The target is a bacterial DUF488 domain-containing protein.

Target sequence: MTKPPFPASHLRVKRAYEPAASDDGTRLLVDRLWPRGLSRDKADVSDWLKDIAPSTALRQWFGHDPDRWAEFQHRYEIELQQHPSELERIRALAKKQTVTLVYGAHDELHNNAVALRNFLLRGKAGRSAIQKD

Starting minibinder sequence: DLFLAWFQRQLKSLNAQVKRRREAVKRSGGGSRRERRRLDAAFNLLVAGEYLEQAYIKLKGDPRARAAIQRAGRRVVRRATALLQ

All structures and binding effects described here are computed rather than measured.

Taken on its own, the binder swap Y51->A is predicted to disfavor binding strongly. Y51, on helix 2, rests against target L33 and R36 and hydrogen bonds to the backbone of target W34. Alanine has neither the ring nor the hydroxyl, which probably explains why the variant has no reliable pose. The starting design remains the incumbent, the best design so far.

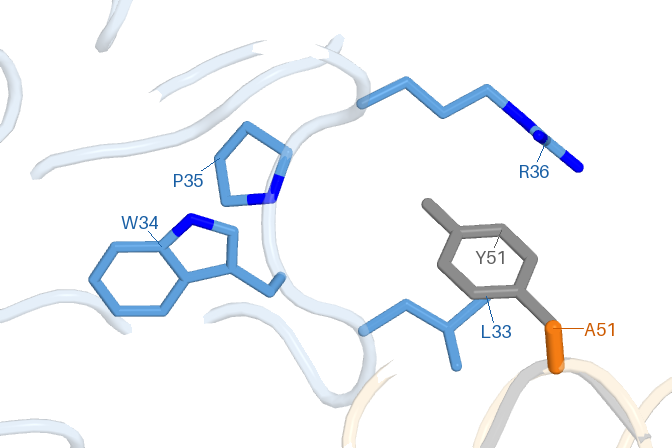
Y51->A laid onto the incumbent's pose near target L33, W34 and R36, with the old side chain gray, the new one orange and target residues blue. Each close-up shows one of several predicted models, with close polar atoms joined by dashes; some don't hold up in repeat predictions, and the text doesn't count them.

Upon F43->E, the complex is predicted to form far less readily. F43, on helix 2, lies against target W34, R40 and W48, whereas the glutamate variant cannot be placed with confidence. A carboxylate seems a poor substitute for a ring beside these tryptophans, even with an arginine nearby.

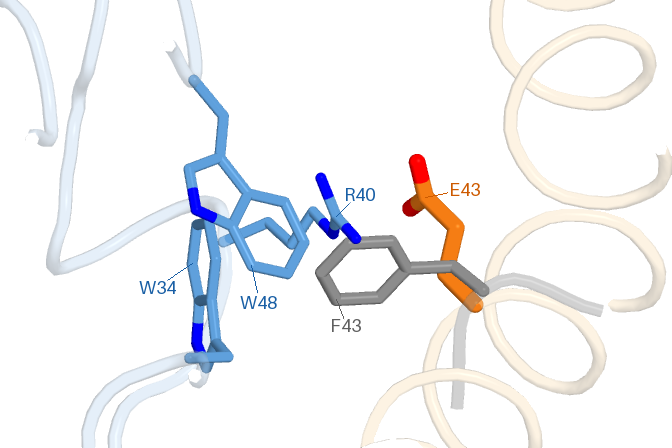
F43->E beside target W34, R40 and W48.

The binder bearing R22->W and E50->Q is predicted to perform like the incumbent, which is retained. On helix 1, tryptophan keeps the contact with target R40 while removing a like charge. On helix 2, glutamine gives up a salt bridge to target K50 and leans on target W48. The two effects may be small or may cancel.

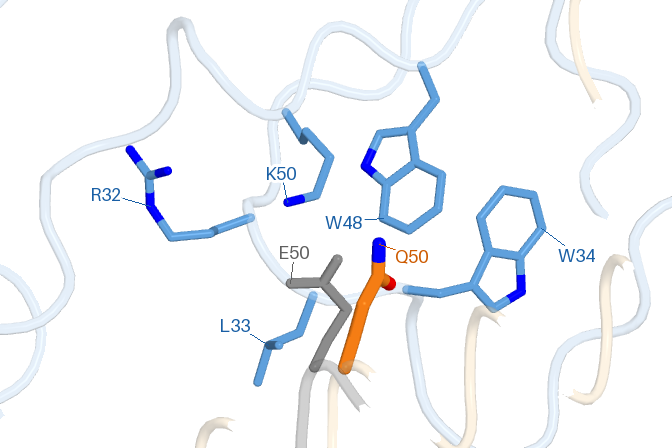
E50->Q beside target R32, W48 and K50.

Taken together, Q54->L and K58->S on helix 2 are predicted to disfavor binding strongly. Q54 contacts target L33 and T56 and hydrogen bonds to T56 and R59, while K58 only grazes target Q60. The variant has no dependable pose. Loss of the glutamine's polar contacts is a plausible cause, although neither swap is isolated.

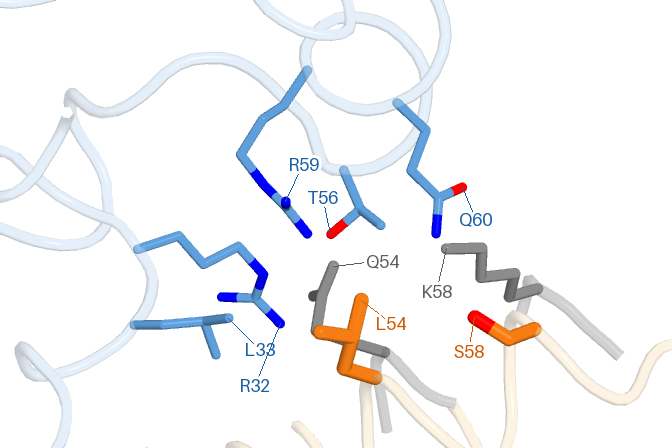
Q54->L and K58->S beside target L33, T56, R59 and Q60.

Upon I57->G, the complex is expected to form about as readily, and the incumbent stays. Glycine removes this helix 2 contact with target T56, and binder Q54 also loses its hydrogen bond to T56. Neither interaction with the threonine therefore seems essential.

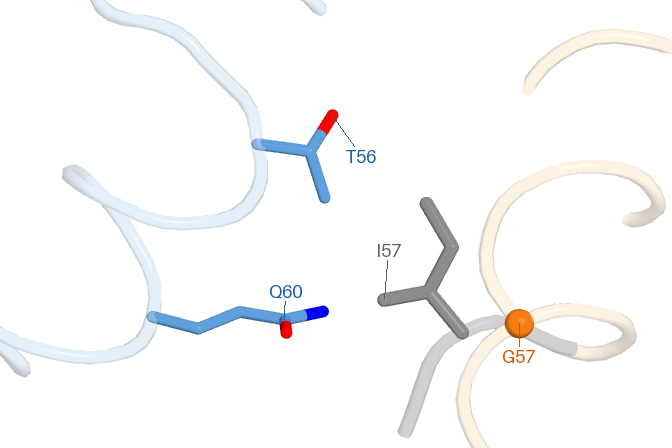
I57->G beside target T56 and Q60.

The binder bearing Q54->M is predicted to underperform the incumbent. Methionine is similar to glutamine in length but cannot reproduce its hydrogen bonds to target T56 and R59, and the pose becomes uncertain. The site appears to prefer a polar group.

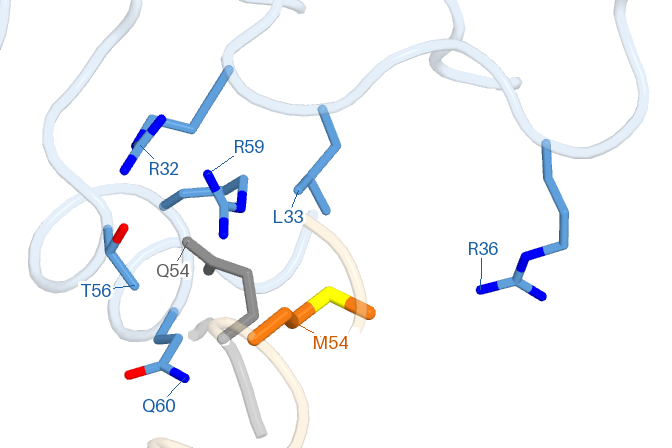
Q54->M beside target L33, T56, R59 and Q60.

In combination, K19->Y and V47->R are predicted to disfavor binding strongly. K19 on helix 1 forms a salt bridge with target D47, and V47 on helix 2 sits against target W34. No convincing pose emerges after the swaps, which could reflect the missing charge pair, crowding by arginine, or both.

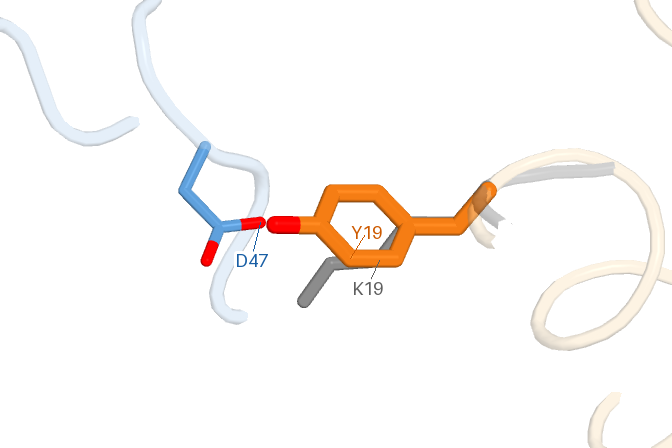
K19->Y laid onto the incumbent's pose near target D47.

Upon Y51->E, the modelled complex forms far less readily. As with alanine, the binder has no well-defined placement. A possible attraction to target R36 apparently cannot replace the tyrosine's packing and its hydrogen bond to the target backbone.

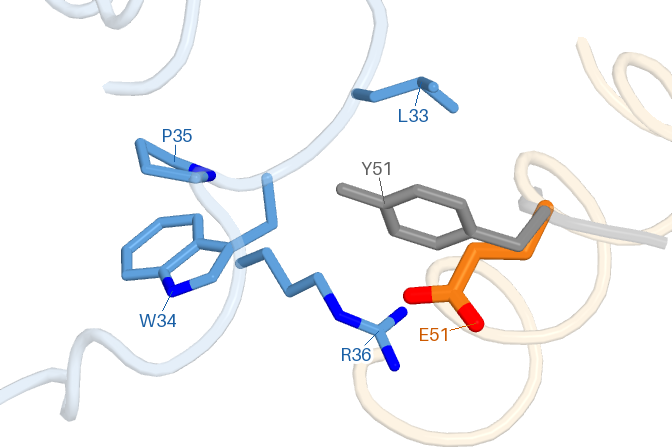
Y51->E beside target L33, W34, P35 and R36.

The binder bearing N15->H is predicted to outperform the incumbent by a wide margin, and replaces it. On helix 1, asparagine only brushes target K50, whereas histidine lies against both W48 and K50. Binder E50 also gains packing against K50. The flat imidazole ring probably covers surface that the smaller amide leaves open.

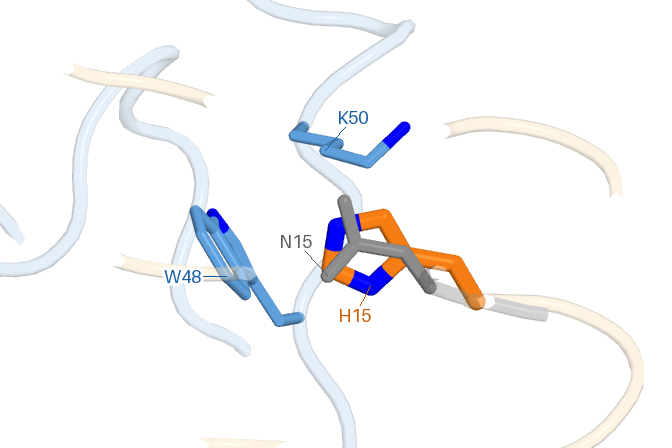
N15->H beside target W48 and K50.

On its own, H15->Q is predicted to disfavor binding, so H15 is kept. Glutamine makes only glancing contact with target W48 and K50, and binder E50 loses its packing against K50. Both amides thus fall short of histidine, suggesting that the ring's shape matters.

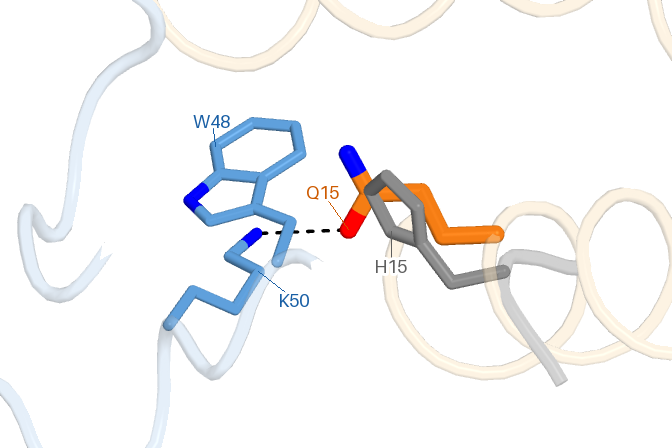
H15->Q beside target W48 and K50.

Upon F43->I, the complex is predicted to form far less readily. The phenylalanine's fit against target W34, R40 and W48 gives way to an uncertain pose. Hydrophobicity alone seems insufficient, perhaps because branched isoleucine lacks the reach and flat face of an aromatic ring.

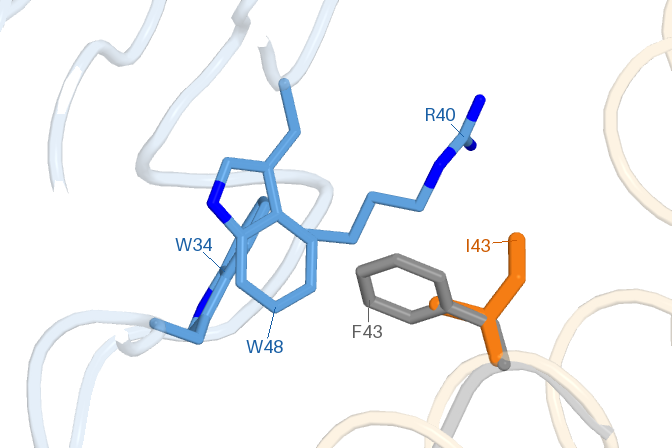
F43->I laid onto the incumbent's pose near target W34, R40 and W48.

The binder bearing K19->Y and Y51->L is predicted to fall far behind the incumbent. The swaps remove the charge that pairs with target D47 and the hydroxyl that bonds to the backbone of target W34, and no reliable pose remains. The other Y51 variants suggest that losing this tyrosine could suffice, but the two effects are not separated.

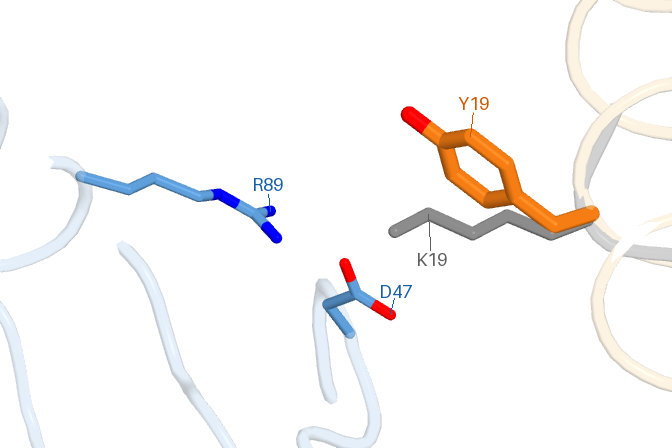
K19->Y laid onto the incumbent's pose near target D47 and R89.

Taken alone, E50->Q is predicted to disfavor binding. In this incumbent, E50 forms a salt bridge with target R32 and rests on target K50, while glutamine contacts target L33 and W48 instead. Among other shifts, binder V47 loses contact with W48, and binder Y51 gains a hydrogen bond to the backbone of target R36. The negative charge seems useful here, although its removal showed no net cost alongside R22->W before H15 was present.

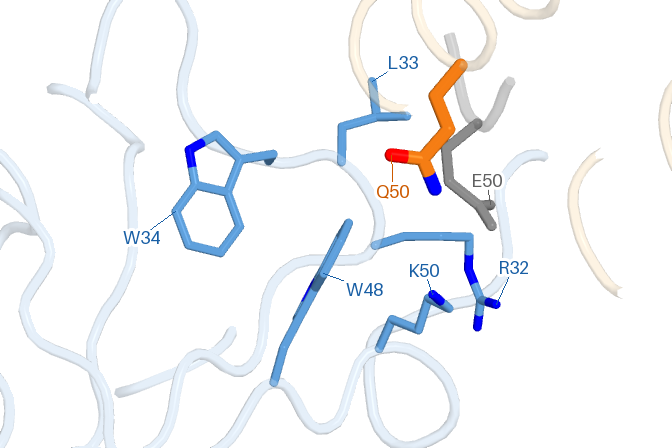
E50->Q beside target R32, L33, W48 and K50.

Upon E50->D, the complex is predicted to form more readily, and this variant becomes the incumbent. Aspartate keeps the charge on a shorter side chain, and the salt bridge moves from target R32 to target K50. The shorter reach may suit that lysine, with less flexibility to lose on binding.

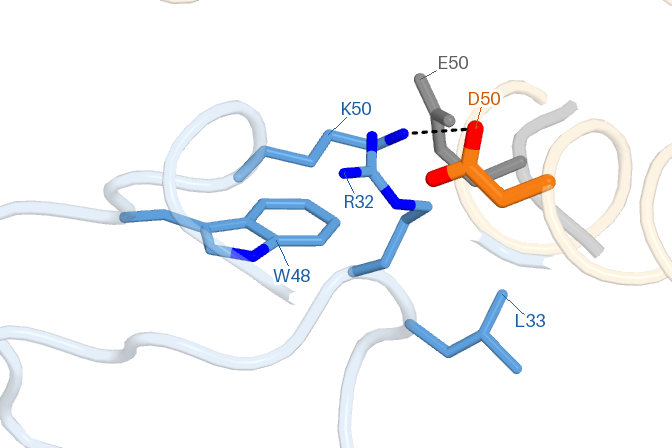
E50->D beside target R32, L33, W48 and K50.

The binder bearing R22->Y and V47->Q is expected to underperform the incumbent. Tyrosine maintains the contact with target R40, but glutamine touches only target W34, where valine also reaches W48. A polar group beside the tryptophans may be the liability, though neither swap is tested alone.

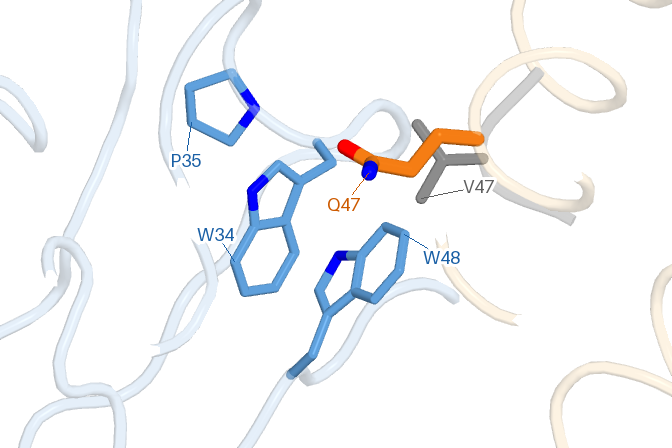
V47->Q beside target W34, P35 and W48.

By itself, R22->W is predicted to be roughly binding-neutral and is not carried forward. Tryptophan lies against target R40 as arginine does, without the like charge. The contacts do not explain why relieving this repulsion brings no gain.

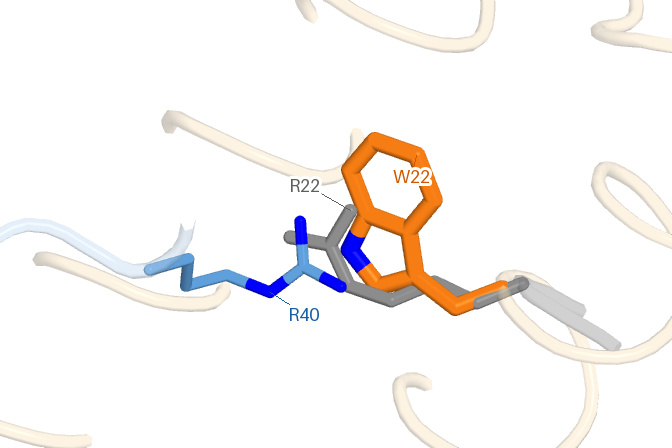
R22->W beside target R40.

Upon K19->A and V47->M, the modelled complex forms far less readily. Alanine loses the salt bridge to target D47 and makes no lasting contact, while methionine keeps target W34 but loses W48. Either loss could contribute, and removing the lysine's charge from near target R89 evidently does not compensate.

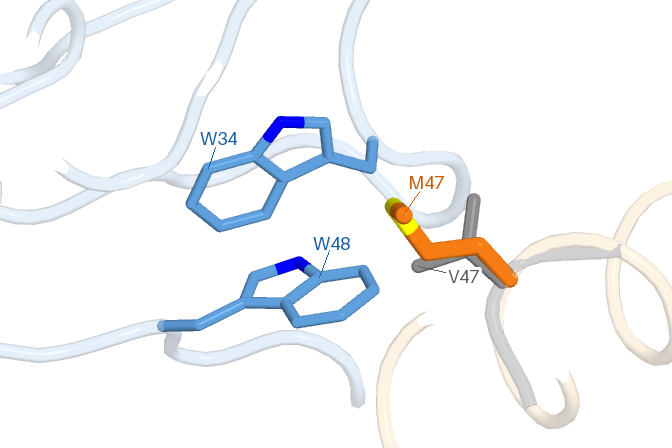
V47->M beside target W34 and W48.

The binder bearing R22->M and Q54->D is predicted to outperform the incumbent, and both swaps are carried forward. Methionine rests on target R40 without charge repulsion. Aspartate turns the hydrogen bond with target R59 into a salt bridge, packs against target L33 in place of T56, and hydrogen bonds to target Q60 through backbone and side chain. These polar contacts offer a plausible explanation, but the gain belongs to the pair.

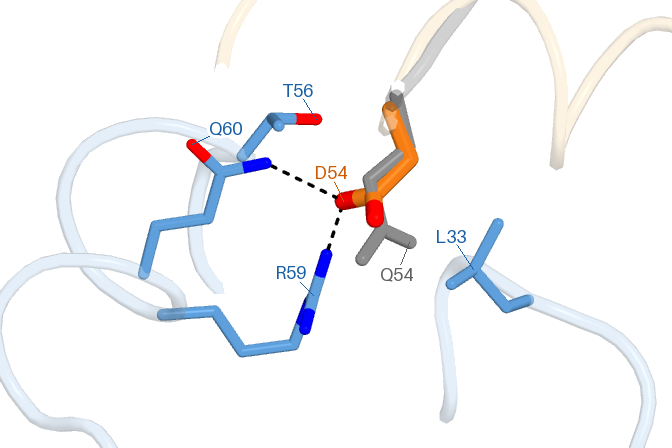
Q54->D beside target L33, T56, R59 and Q60.

Taken together, D40->E and F43->Y on helix 2 are predicted to disfavor binding, and the incumbent stands. Glutamate preserves the salt bridge with target R40, and tyrosine still meets target W34, R40 and W48. The unchanged contacts leave the decline unexplained.

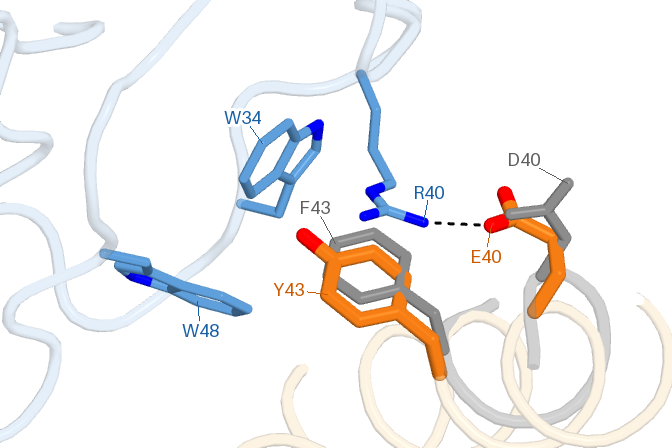
D40->E and F43->Y beside target W34, R40 and W48.

The best design overall carries N15->H, R22->M, E50->D and Q54->D. Its interface is modelled with confidence, and its predicted binding is far better than that of the starting design.

Final sequence: DLFLAWFQRQLKSLHAQVKRRMEAVKRSGGGSRRERRRLDAAFNLLVAGDYLEDAYIKLKGDPRARAAIQRAGRRVVRRATALLQ

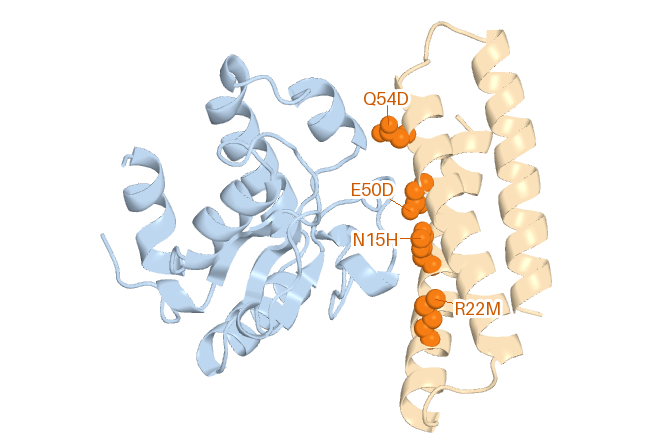
The whole final complex, with the target pale blue, the binder pale orange and side chains that differ from the start as orange spheres.

The predictions favor a binder whose helix 2 presents phenylalanine at 43 and a compact valine at 47 to target W34 and W48, with tyrosine at 51 meeting target L33, R36 and the W34 backbone. On helix 1, histidine at 15 extends this packing across target W48 and K50. Around that core, they favor complementary charges: binder D50 with target K50, binder D54 with target R59, binder D40 with target R40, and binder K19 with target D47. An uncharged methionine at binder position 22 also lies against R40. Support for K19, M22, D40, V47 and D54 comes from paired swaps and is less direct, while binder I57 appears dispensable.

The predictions argue most strongly against non-aromatic replacements at binder positions 43 and 51, even hydrophobic ones. They also disfavor an amide at 15, a nonpolar side chain at 54 and, once H15 is present, loss of the negative charge at 50.